User: The target is a TniQ family protein from Rhizobium.

Target sequence: MIRDIADRLRGEYEYLFHDSMRDLPDGWTEPLVHLLERMYRLSTVGPSNFMSPGLITWVNLRVEVGSSSASAFAMPIMAPGKWHPTRALECVEALLAFHRSTQETCSVCGSEGHLRMRILGGTNEGVYCEEHAGGVA

Starting minibinder: MDELLEAFEKGDIDAIKKYVKEYFKDAGLDASEEELRKIAKEVKSNFPSATAPSDDYSAEGNLILLKAILEQYVLFYEFKLSN

Here is the predicted structure of the unmutated complex.
Amino acid sequence: MIRDIADRLRGEYEYLFHDSMRDLPDGWTEPLVHLLERMYRLSTVGPSNFMSPGLITWVNLRVEVGSSSASAFAMPIMAPGKWHPTRALECVEALLAFHRSTQETCSVCGSEGHLRMRILGGTNEGVYCEEHAGGVA
Amino acid sequence: MDELLEAFEKGDIDAIKKYVKEYFKDAGLDASEEELRKIAKEVKSNFPSATAPSDDYSAEGNLILLKAILEQYVLFYEFKLSN
Repeated sequence: MIRDIADRLRGEYEYLFHDSMRDLPDGWTEPLVHLLERMYRLSTVGPSNFMSPGLITWVNLRVEVGSSSASAFAMPIMAPGKWHPTRALECVEALLAFHRSTQETCSVCGSEGHLRMRILGGTNEGVYCEEHAGGVA
Repeated sequence: MDELLEAFEKGDIDAIKKYVKEYFKDAGLDASEEELRKIAKEVKSNFPSATAPSDDYSAEGNLILLKAILEQYVLFYEFKLSN
């Protein structure tokens, strides 16, 4: 991920941003932004109420990066009455949507892609669009 | 389901582990007994109040919450196997 973008996201999503997110390929920045935005709304904001930005029910929201996808994880911080089943379910759906999005998004540029091999002297499996695959898998 | 909530309330890690194992088998995953026990402990530790009814939660609501968390563990293992 581009450093200036990662630093901006850290400032905007202070309680949700984790340094593991800096390791994301540049093309998966937009999937991450969508994840952070969804998690933030689910954690802090209601339509008719002002809530503190620090009311995060998830701990250690982090990402792990693989060649075929990225996955996001969060372990909830549980205090009695802090968990609402509907919001928890929506948070897990946001994590799933992030994972699925990376499977279909070029890791280089963020356009539509799929798992394929690049033409190189070594193995370079990854999620690429036609332009960034560079040839036959 | 009611049996799982009872195991959760009693802190019966072995019963929780068996449920996690069955959930993993239904998803086509086969984790070691050590890993299943570690997951069962994490689930119990993170949701000590998830099994107790409250004004905002029903027993059914708590089961939905638990299922959502187990689904995350399933996807994590699938991710690790694929990468």

Every structure and binding effect discussed here is computed rather than measured.

True or false: p.Leu65Ile weakens the minibinder's hold on the target.

Advisor: False, it is predicted to bind far more strongly. In the binder's fourth helix, Leu65 rests against target Trp83. Isoleucine keeps that contact and also reaches target His84 and Pro85, so branching closer to the backbone probably fits this surface better. This mutant becomes the working design.

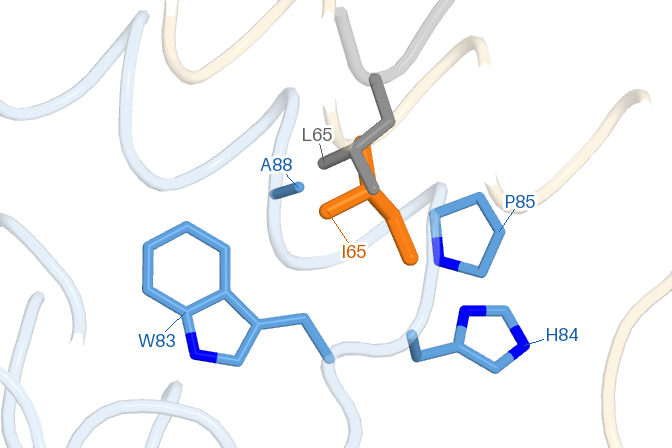
The edit p.Leu65Ile beside target Trp83, His84 and Pro85, with the old side chain gray, the new one orange and target residues blue. Here and below, any dashes link polar atoms that lie close in one sampled model; the description keeps to bonds found in a majority of the models.

User: Does the p.Phe8Val + p.Asn46Ala + p.Leu75His mutant represent an improvement in binding?

Advisor: No, it is a predicted regression from the working design. Binder His75 gains a hydrogen bond to target Ser71 and lies against Leu96 and His99, where leucine made only glancing contact. However, shortening binder Asn46 in the third helix loosens its contact with target Met75. Binder position 8 has no steady target contact, though a smaller residue could disturb the fold. Their separate effects are unknown.

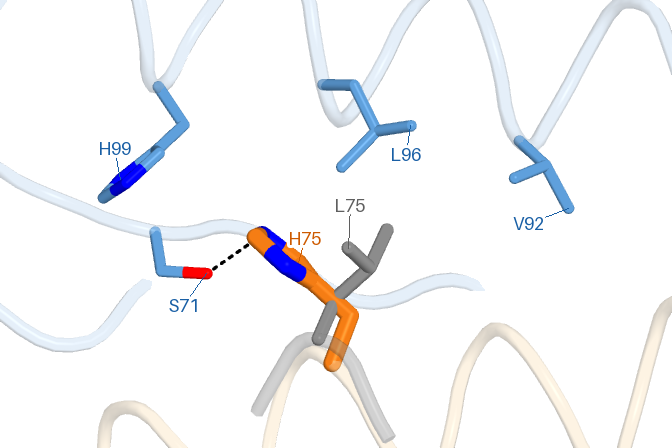
The edit p.Leu75His with target Ser71, Val92, Leu96 and His99.

User: Does p.Tyr57Ala + p.Ile69Val + p.Gln72Glu do anything to binding at all?

Advisor: Yes, it greatly weakens predicted binding, leaving no reliable placement. In the working design, binder Tyr57 lies along target residues Lys82 to Pro85, binder Ile69 touches target Met75 and Trp83, and binder Gln72 hydrogen-bonds to the backbone of target Ala74. Two edits remove packing surface and glutamate lacks glutamine's hydrogen-bond donor, so any of the three could contribute.

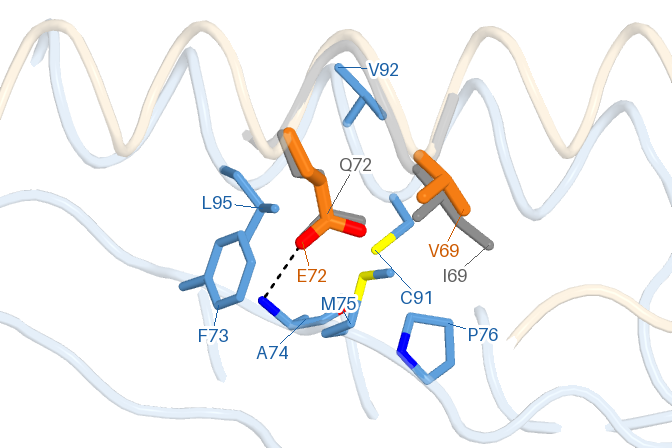
The edits p.Gln72Glu + p.Ile69Val near target Phe73, Ala74, Met75 and Leu95.

User: Would ordering p.Ile69Leu + p.Tyr73Phe + p.Phe79Leu give me a better binder than I have now?

Advisor: No, expect a far worse one, with no dependable bound structure. These fourth-helix edits look conservative, but all alter contact residues. Binder Ile69 and Tyr73 both meet target Met75, while binder Phe79 covers target Glu64 to Gly66, Ala70 and Ser71. Staying hydrophobic is apparently not enough.

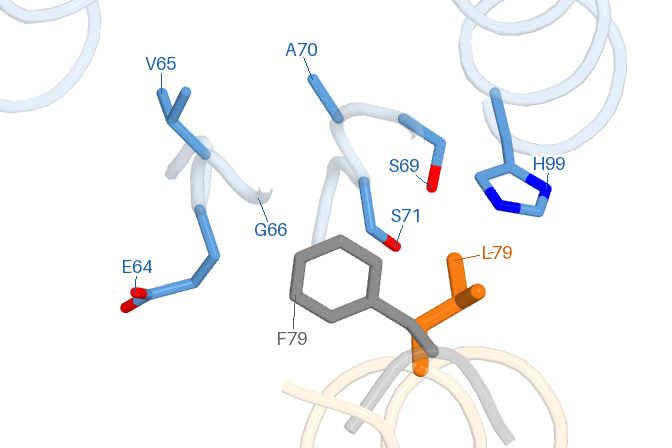
The edit p.Phe79Leu, laid onto the earlier design's pose, near target Glu64, Val65, Ala70 and Ser71.

User: Determine whether binding rises after p.Gly61Val.

Advisor: No, computed binding falls sharply. Binder Gly61, in the fourth helix, just grazes target Pro85. Valine may crowd that spot or strain the binder's backbone, but the mutant's placement is too uncertain to tell.

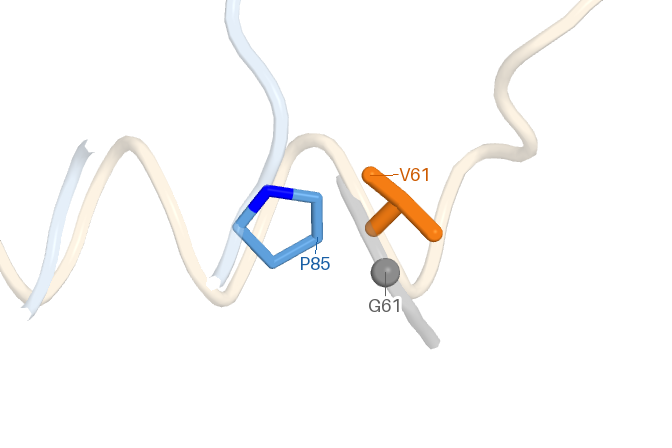
The edit p.Gly61Val beside target Pro85.

User: True or false: p.Ser54Ala + p.Tyr57Phe + p.Gln72Arg makes a weaker binder.

Advisor: True, it is predicted to be much weaker, and no convincing complex emerges. Binder loop residues Ser54 and Tyr57, both near target Lys82, lose their hydroxyls. Arginine puts a longer, charged side chain where binder Gln72 bonds to target Ala74 between Phe73 and Leu95. That is a plausible misfit, though it is not tested alone.

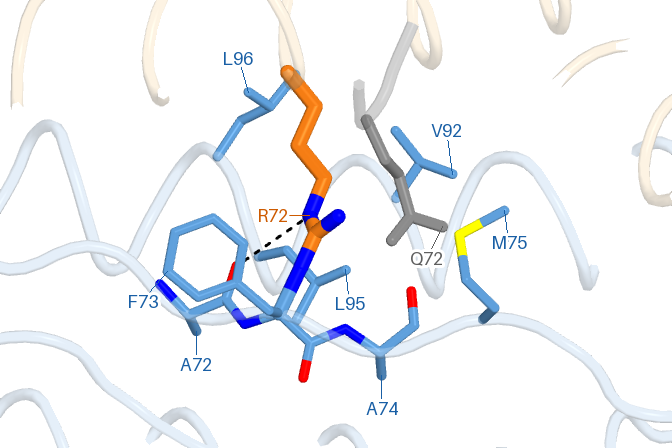
The edit p.Gln72Arg among target Phe73, Ala74, Val92 and Leu95.

User: Is p.Ser54Asn + p.Ile65Asn + p.Glu71Asp an improvement?

Advisor: No, it is a large predicted regression, without a trustworthy pose. Asparagine replaces the hydrophobic contact of binder Ile65 on target Trp83 and Pro85 with a polar amide, which is probably costly. Shortening binder Glu71, which leans on target Val92, or enlarging binder Ser54 could also matter.

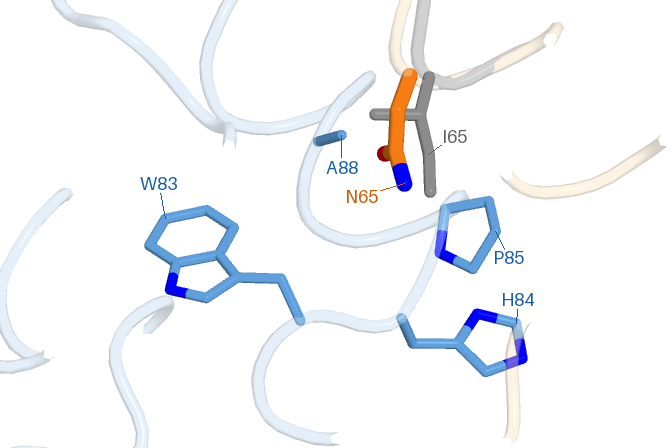
The edit p.Ile65Asn facing target Trp83, His84, Pro85 and Ala88.

User: Does p.Asn46Ala + p.Ile69Phe + p.Phe79Gly affect binding at all?

Advisor: Yes, modelled binding weakens severely, and the binder's position becomes uncertain. Binder Asn46 and Ile69 both touch target Met75, and one shrinks while the other grows. Glycine removes the binder's ring from the target patch around Glu64 and Ala70 and may also loosen the helix.

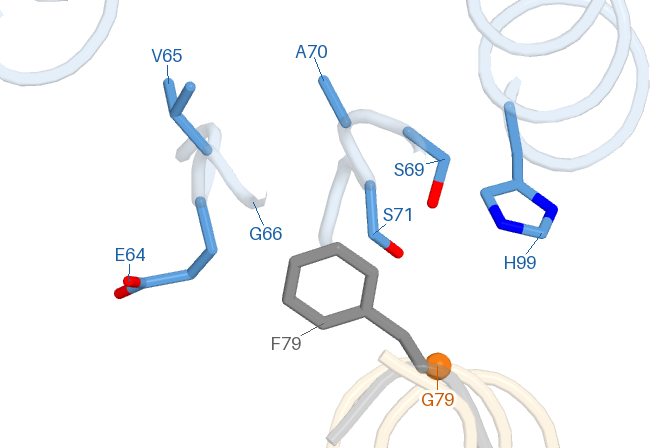
The edit p.Phe79Gly, laid onto the earlier design's pose, near target Glu64, Gly66, Ala70 and Ser71.

User: Would ordering p.Asn46Gln + p.Glu71Ile + p.Phe79Leu get me a better binder?

Advisor: No, the prediction is a far worse binder with no settled docking. The edits lengthen the side chain beside target Met75, remove a charge beside target Val92 and again replace binder Phe79. Loss of that ring is a recurring suspect, so far always accompanied by other edits.

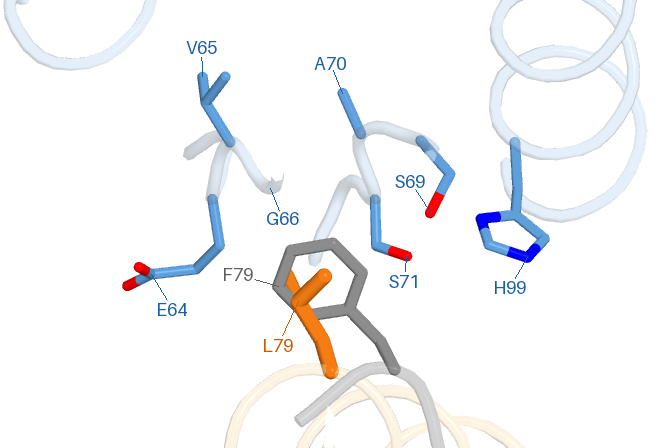
The edit p.Phe79Leu with target Glu64, Ser69, Ala70 and His99.

User: Determine whether binding rises after p.Ser49Ile + p.Pro53Gly + p.Glu71Lys.

Advisor: Yes, predicted binding rises. In the binder's third helix, Ser49 has no steady partner, whereas Ile49 lies against target Pro76, Ile77 and Met78, a hydrophobic stretch that should suit it. Binder Gly53 brushes target Lys82, and binder Lys71 keeps glutamate's contact with target Val92. The new packing is a likely contributor, although no edit is isolated. All three enter the working design.

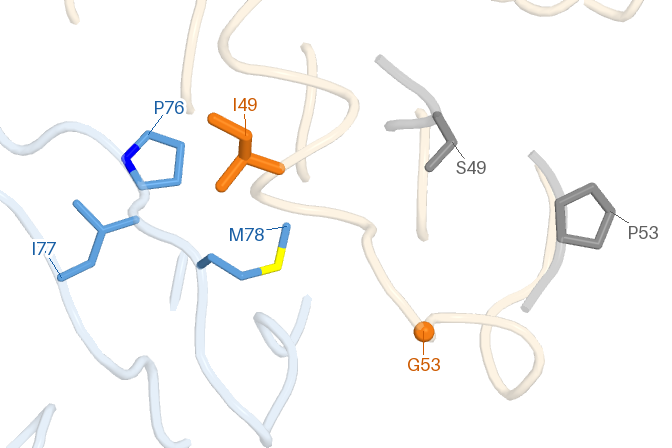
The edits p.Ser49Ile + p.Pro53Gly, with the old binder laid onto the new pose, alongside target Pro76, Ile77 and Met78.

User: True or false: p.Asn46Phe + p.Ile49Lys + p.Phe79Gly weakens binding.

Advisor: True, it is computed to be far weaker. Binder Phe46 adds contact with target Phe73, but binder Lys49 gives up target Ile77 and Met78 while forming a backbone hydrogen bond to Gly81. Binder Gly79 hardly reaches the surface the ring covered, and binder Asn83 loses a hydrogen bond to target Ser69. The losses seem to outweigh the gains.

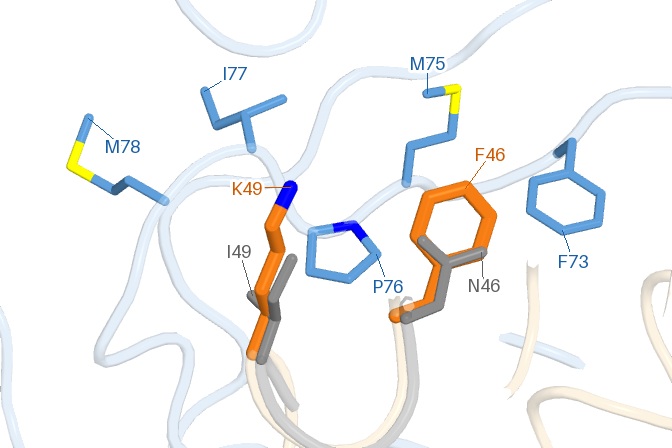
The edits p.Ile49Lys + p.Asn46Phe near target Phe73 and Met75 to Met78.

User: Does p.Lys80Phe represent an improvement?

Advisor: No, it is a modelled regression. Neither side chain at this fourth-helix position steadily touches the target. Elsewhere, binder Asn46 loses target Met75, and binder Gln72 and Tyr73 lose target Phe73. The effect looks indirect, and the contacts do not reveal its cause.

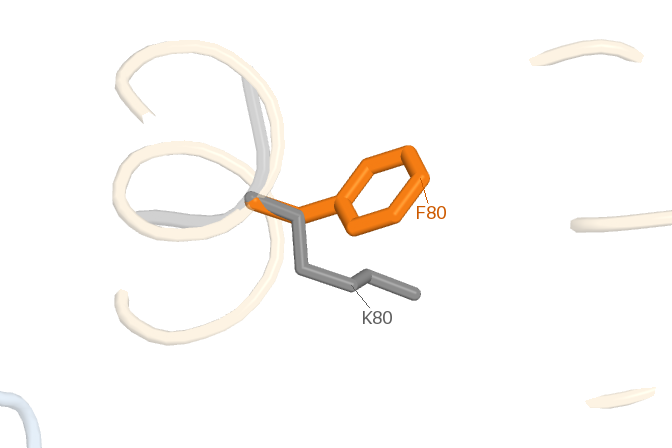
The edit p.Lys80Phe, with no target residue close enough to draw.

User: Does p.Gln72Trp + p.Leu75Met + p.Asn83Tyr do anything to binding?

Advisor: Yes, it is predicted to weaken it greatly, with no credible bound arrangement. Bulky rings replace two hydrogen-bonding amides: binder Gln72, which reaches target Ala74, and the binder's terminal Asn83, which engages the target's Ser67 to Ser69 loop. Losing those bonds may explain it, though the change to binder Leu75, against target Leu96, could contribute.

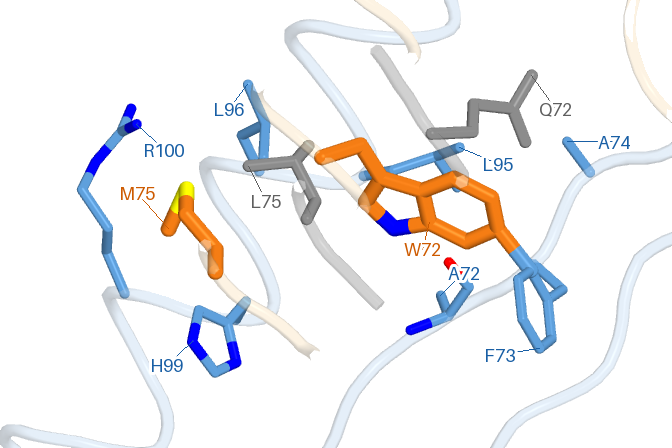
The edits p.Gln72Trp + p.Leu75Met near target Phe73, Ala74, Leu95 and Leu96.

User: Would ordering p.Tyr73Ile give me a better binder?

Advisor: No, it is expected to bind far worse. Binder Tyr73 rests on target Phe73, whereas isoleucine finds no lasting contact, and binder Asn46 also loses target Pro76. The shorter, branched side chain probably cannot span the gap as the ring does.

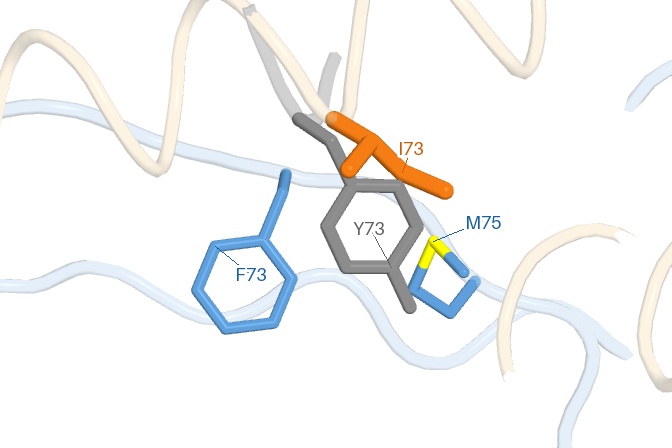
The edit p.Tyr73Ile opposite target Phe73 and Met75.

User: Determine whether binding rises after p.Phe79Leu alone.

Advisor: No, predicted binding falls steeply. Binder Phe79 spreads across target Glu64 to Gly66 and Ser69 to Ser71, but leucine retains only Glu64. Binder Ser82 and Asn83 also lose hydrogen bonds to target Ser68. The broad ring appears to anchor this end of the binder, consistent with every earlier mutant that replaces it.

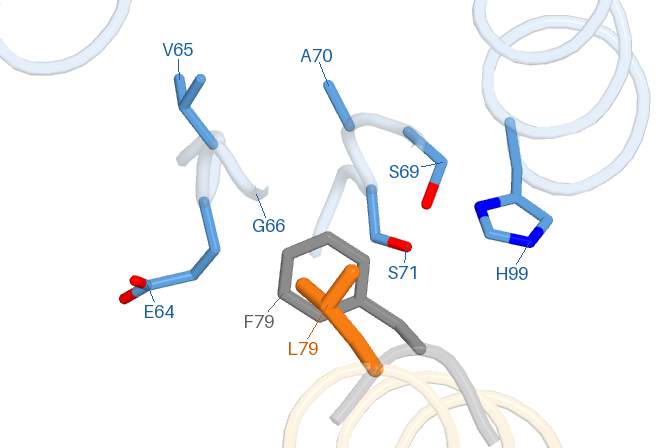
The edit p.Phe79Leu beside target Glu64 to Gly66 and Ser69 to Ser71.

User: True or false: p.Ala50Met + p.Tyr57Asp + p.Leu75His makes a weaker binder.

Advisor: True, it is modelled as weaker. Binder Met50 touches target Pro76 and Trp83 just as alanine does, and binder His75 again bonds to target Ser71. Binder Asp57, however, loses tyrosine's packing on target Lys82, His84 and Pro85 and its hydrogen bond to the Trp83 backbone. That loss may dominate despite new salt bridges elsewhere.

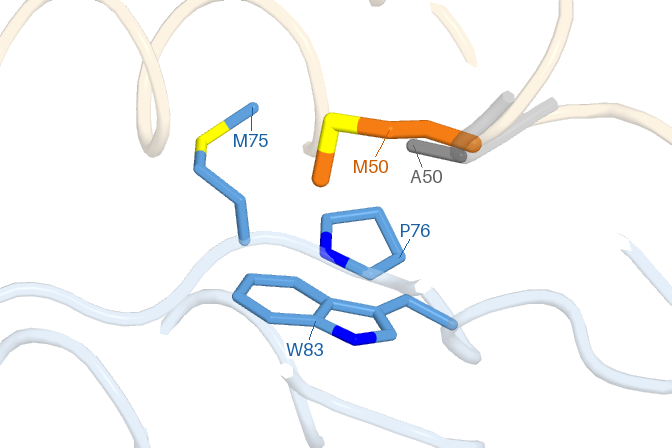
The edit p.Ala50Met with target Met75, Pro76 and Trp83.

User: Does p.Leu4Ile + p.Leu75His + p.Phe76Lys improve on the working design?

Advisor: Yes, it is a predicted improvement, and all three edits are kept. Binder His75 preserves leucine's contact with target Leu96 and adds His99 and a hydrogen bond to Ser71. Binder Lys76 still touches target Phe73 but no longer Glu64, while binder position 4 stays out of the interface. The backbone of binder Ala52 and Gly53 also gains hydrogen bonds to target Lys82 and Trp83. Histidine's polar ring seems suited to its mixed surroundings, but it also appears in two poorer mutants and cannot take sole credit.

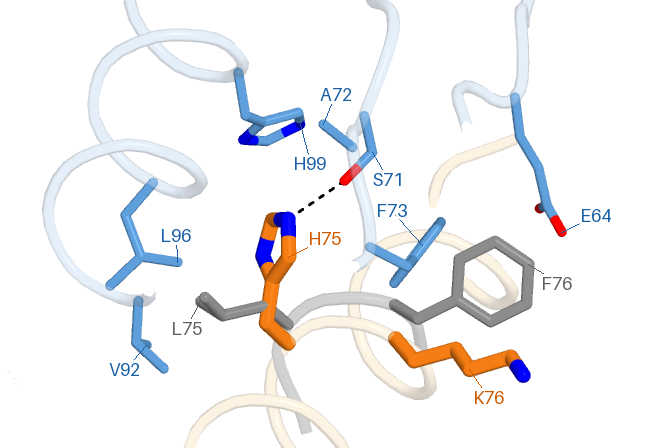
The edits p.Leu75His + p.Phe76Lys near target Ser71, Phe73, Leu96 and His99.

User: Does p.Lys18Glu + p.Asp26Ala + p.Ala50Met do anything to binding at all?

Advisor: Not really, it is predicted to be about neutral, so the working design stands. Binder positions 18 and 26, in the second helix, have no steady target contact before or after. Binder Met50 keeps target Pro76 and adds Trp58 and Trp83, so extra contact need not mean a better design.

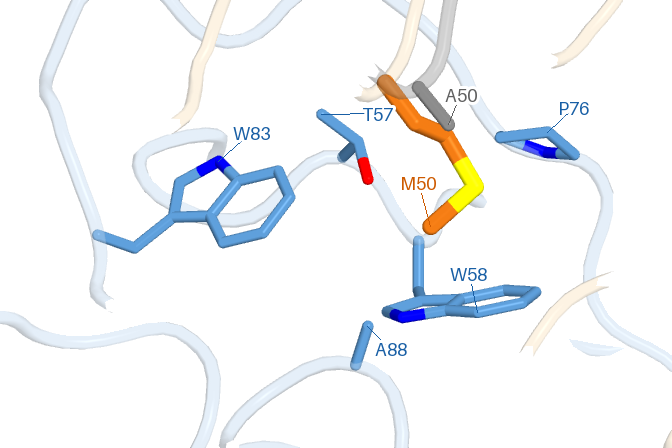
The edit p.Ala50Met near target Trp58, Pro76 and Trp83.

User: Which design is best overall, and what does this target want from a binder?

Advisor: The best carries p.Leu4Ile + p.Ser49Ile + p.Pro53Gly + p.Leu65Ile + p.Glu71Lys + p.Leu75His + p.Phe76Lys. It is predicted to bind far better than the starting design, with a confidently modelled interface.

Final sequence: MDEILEAFEKGDIDAIKKYVKEYFKDAGLDASEEELRKIAKEVKSNFPIATAGSDDYSAEGNLIILKAILKQYVHKYEFKLSN

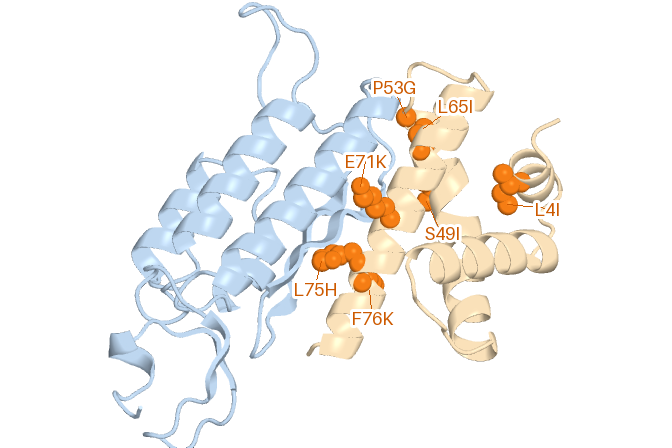
The whole final complex, with the target pale blue, the binder pale orange and side chains that differ from the start as orange spheres.

The predictions favor a closely fitted fourth helix in the binder. Single edits give the clearest support: Ile65 against target Trp83 and Pro85, tiny Gly61, and aromatic Phe79 over target Glu64 and Ser69 to Ser71. Binder Tyr73 is also preferred to isoleucine, although its contact with target Phe73 does not persist in the final complex.

Combined edits suggest, less firmly, hydrophobic Ile49 against target Pro76 and Ile77, Tyr57 by target Lys82, Lys71 in a salt bridge with target Glu93, and His75 bonded to target Ser71. They also favor keeping the binder's amides, Gln72 for the target's Ala74 backbone and Asn83 for its serine loop.

On the binder, the predictions argue against shrinking Phe79, putting valine at 61 or phenylalanine at 80, and, more tentatively, altering Ile69, replacing Gln72 with a charged or bulky residue, or making positions 49 and 65 polar.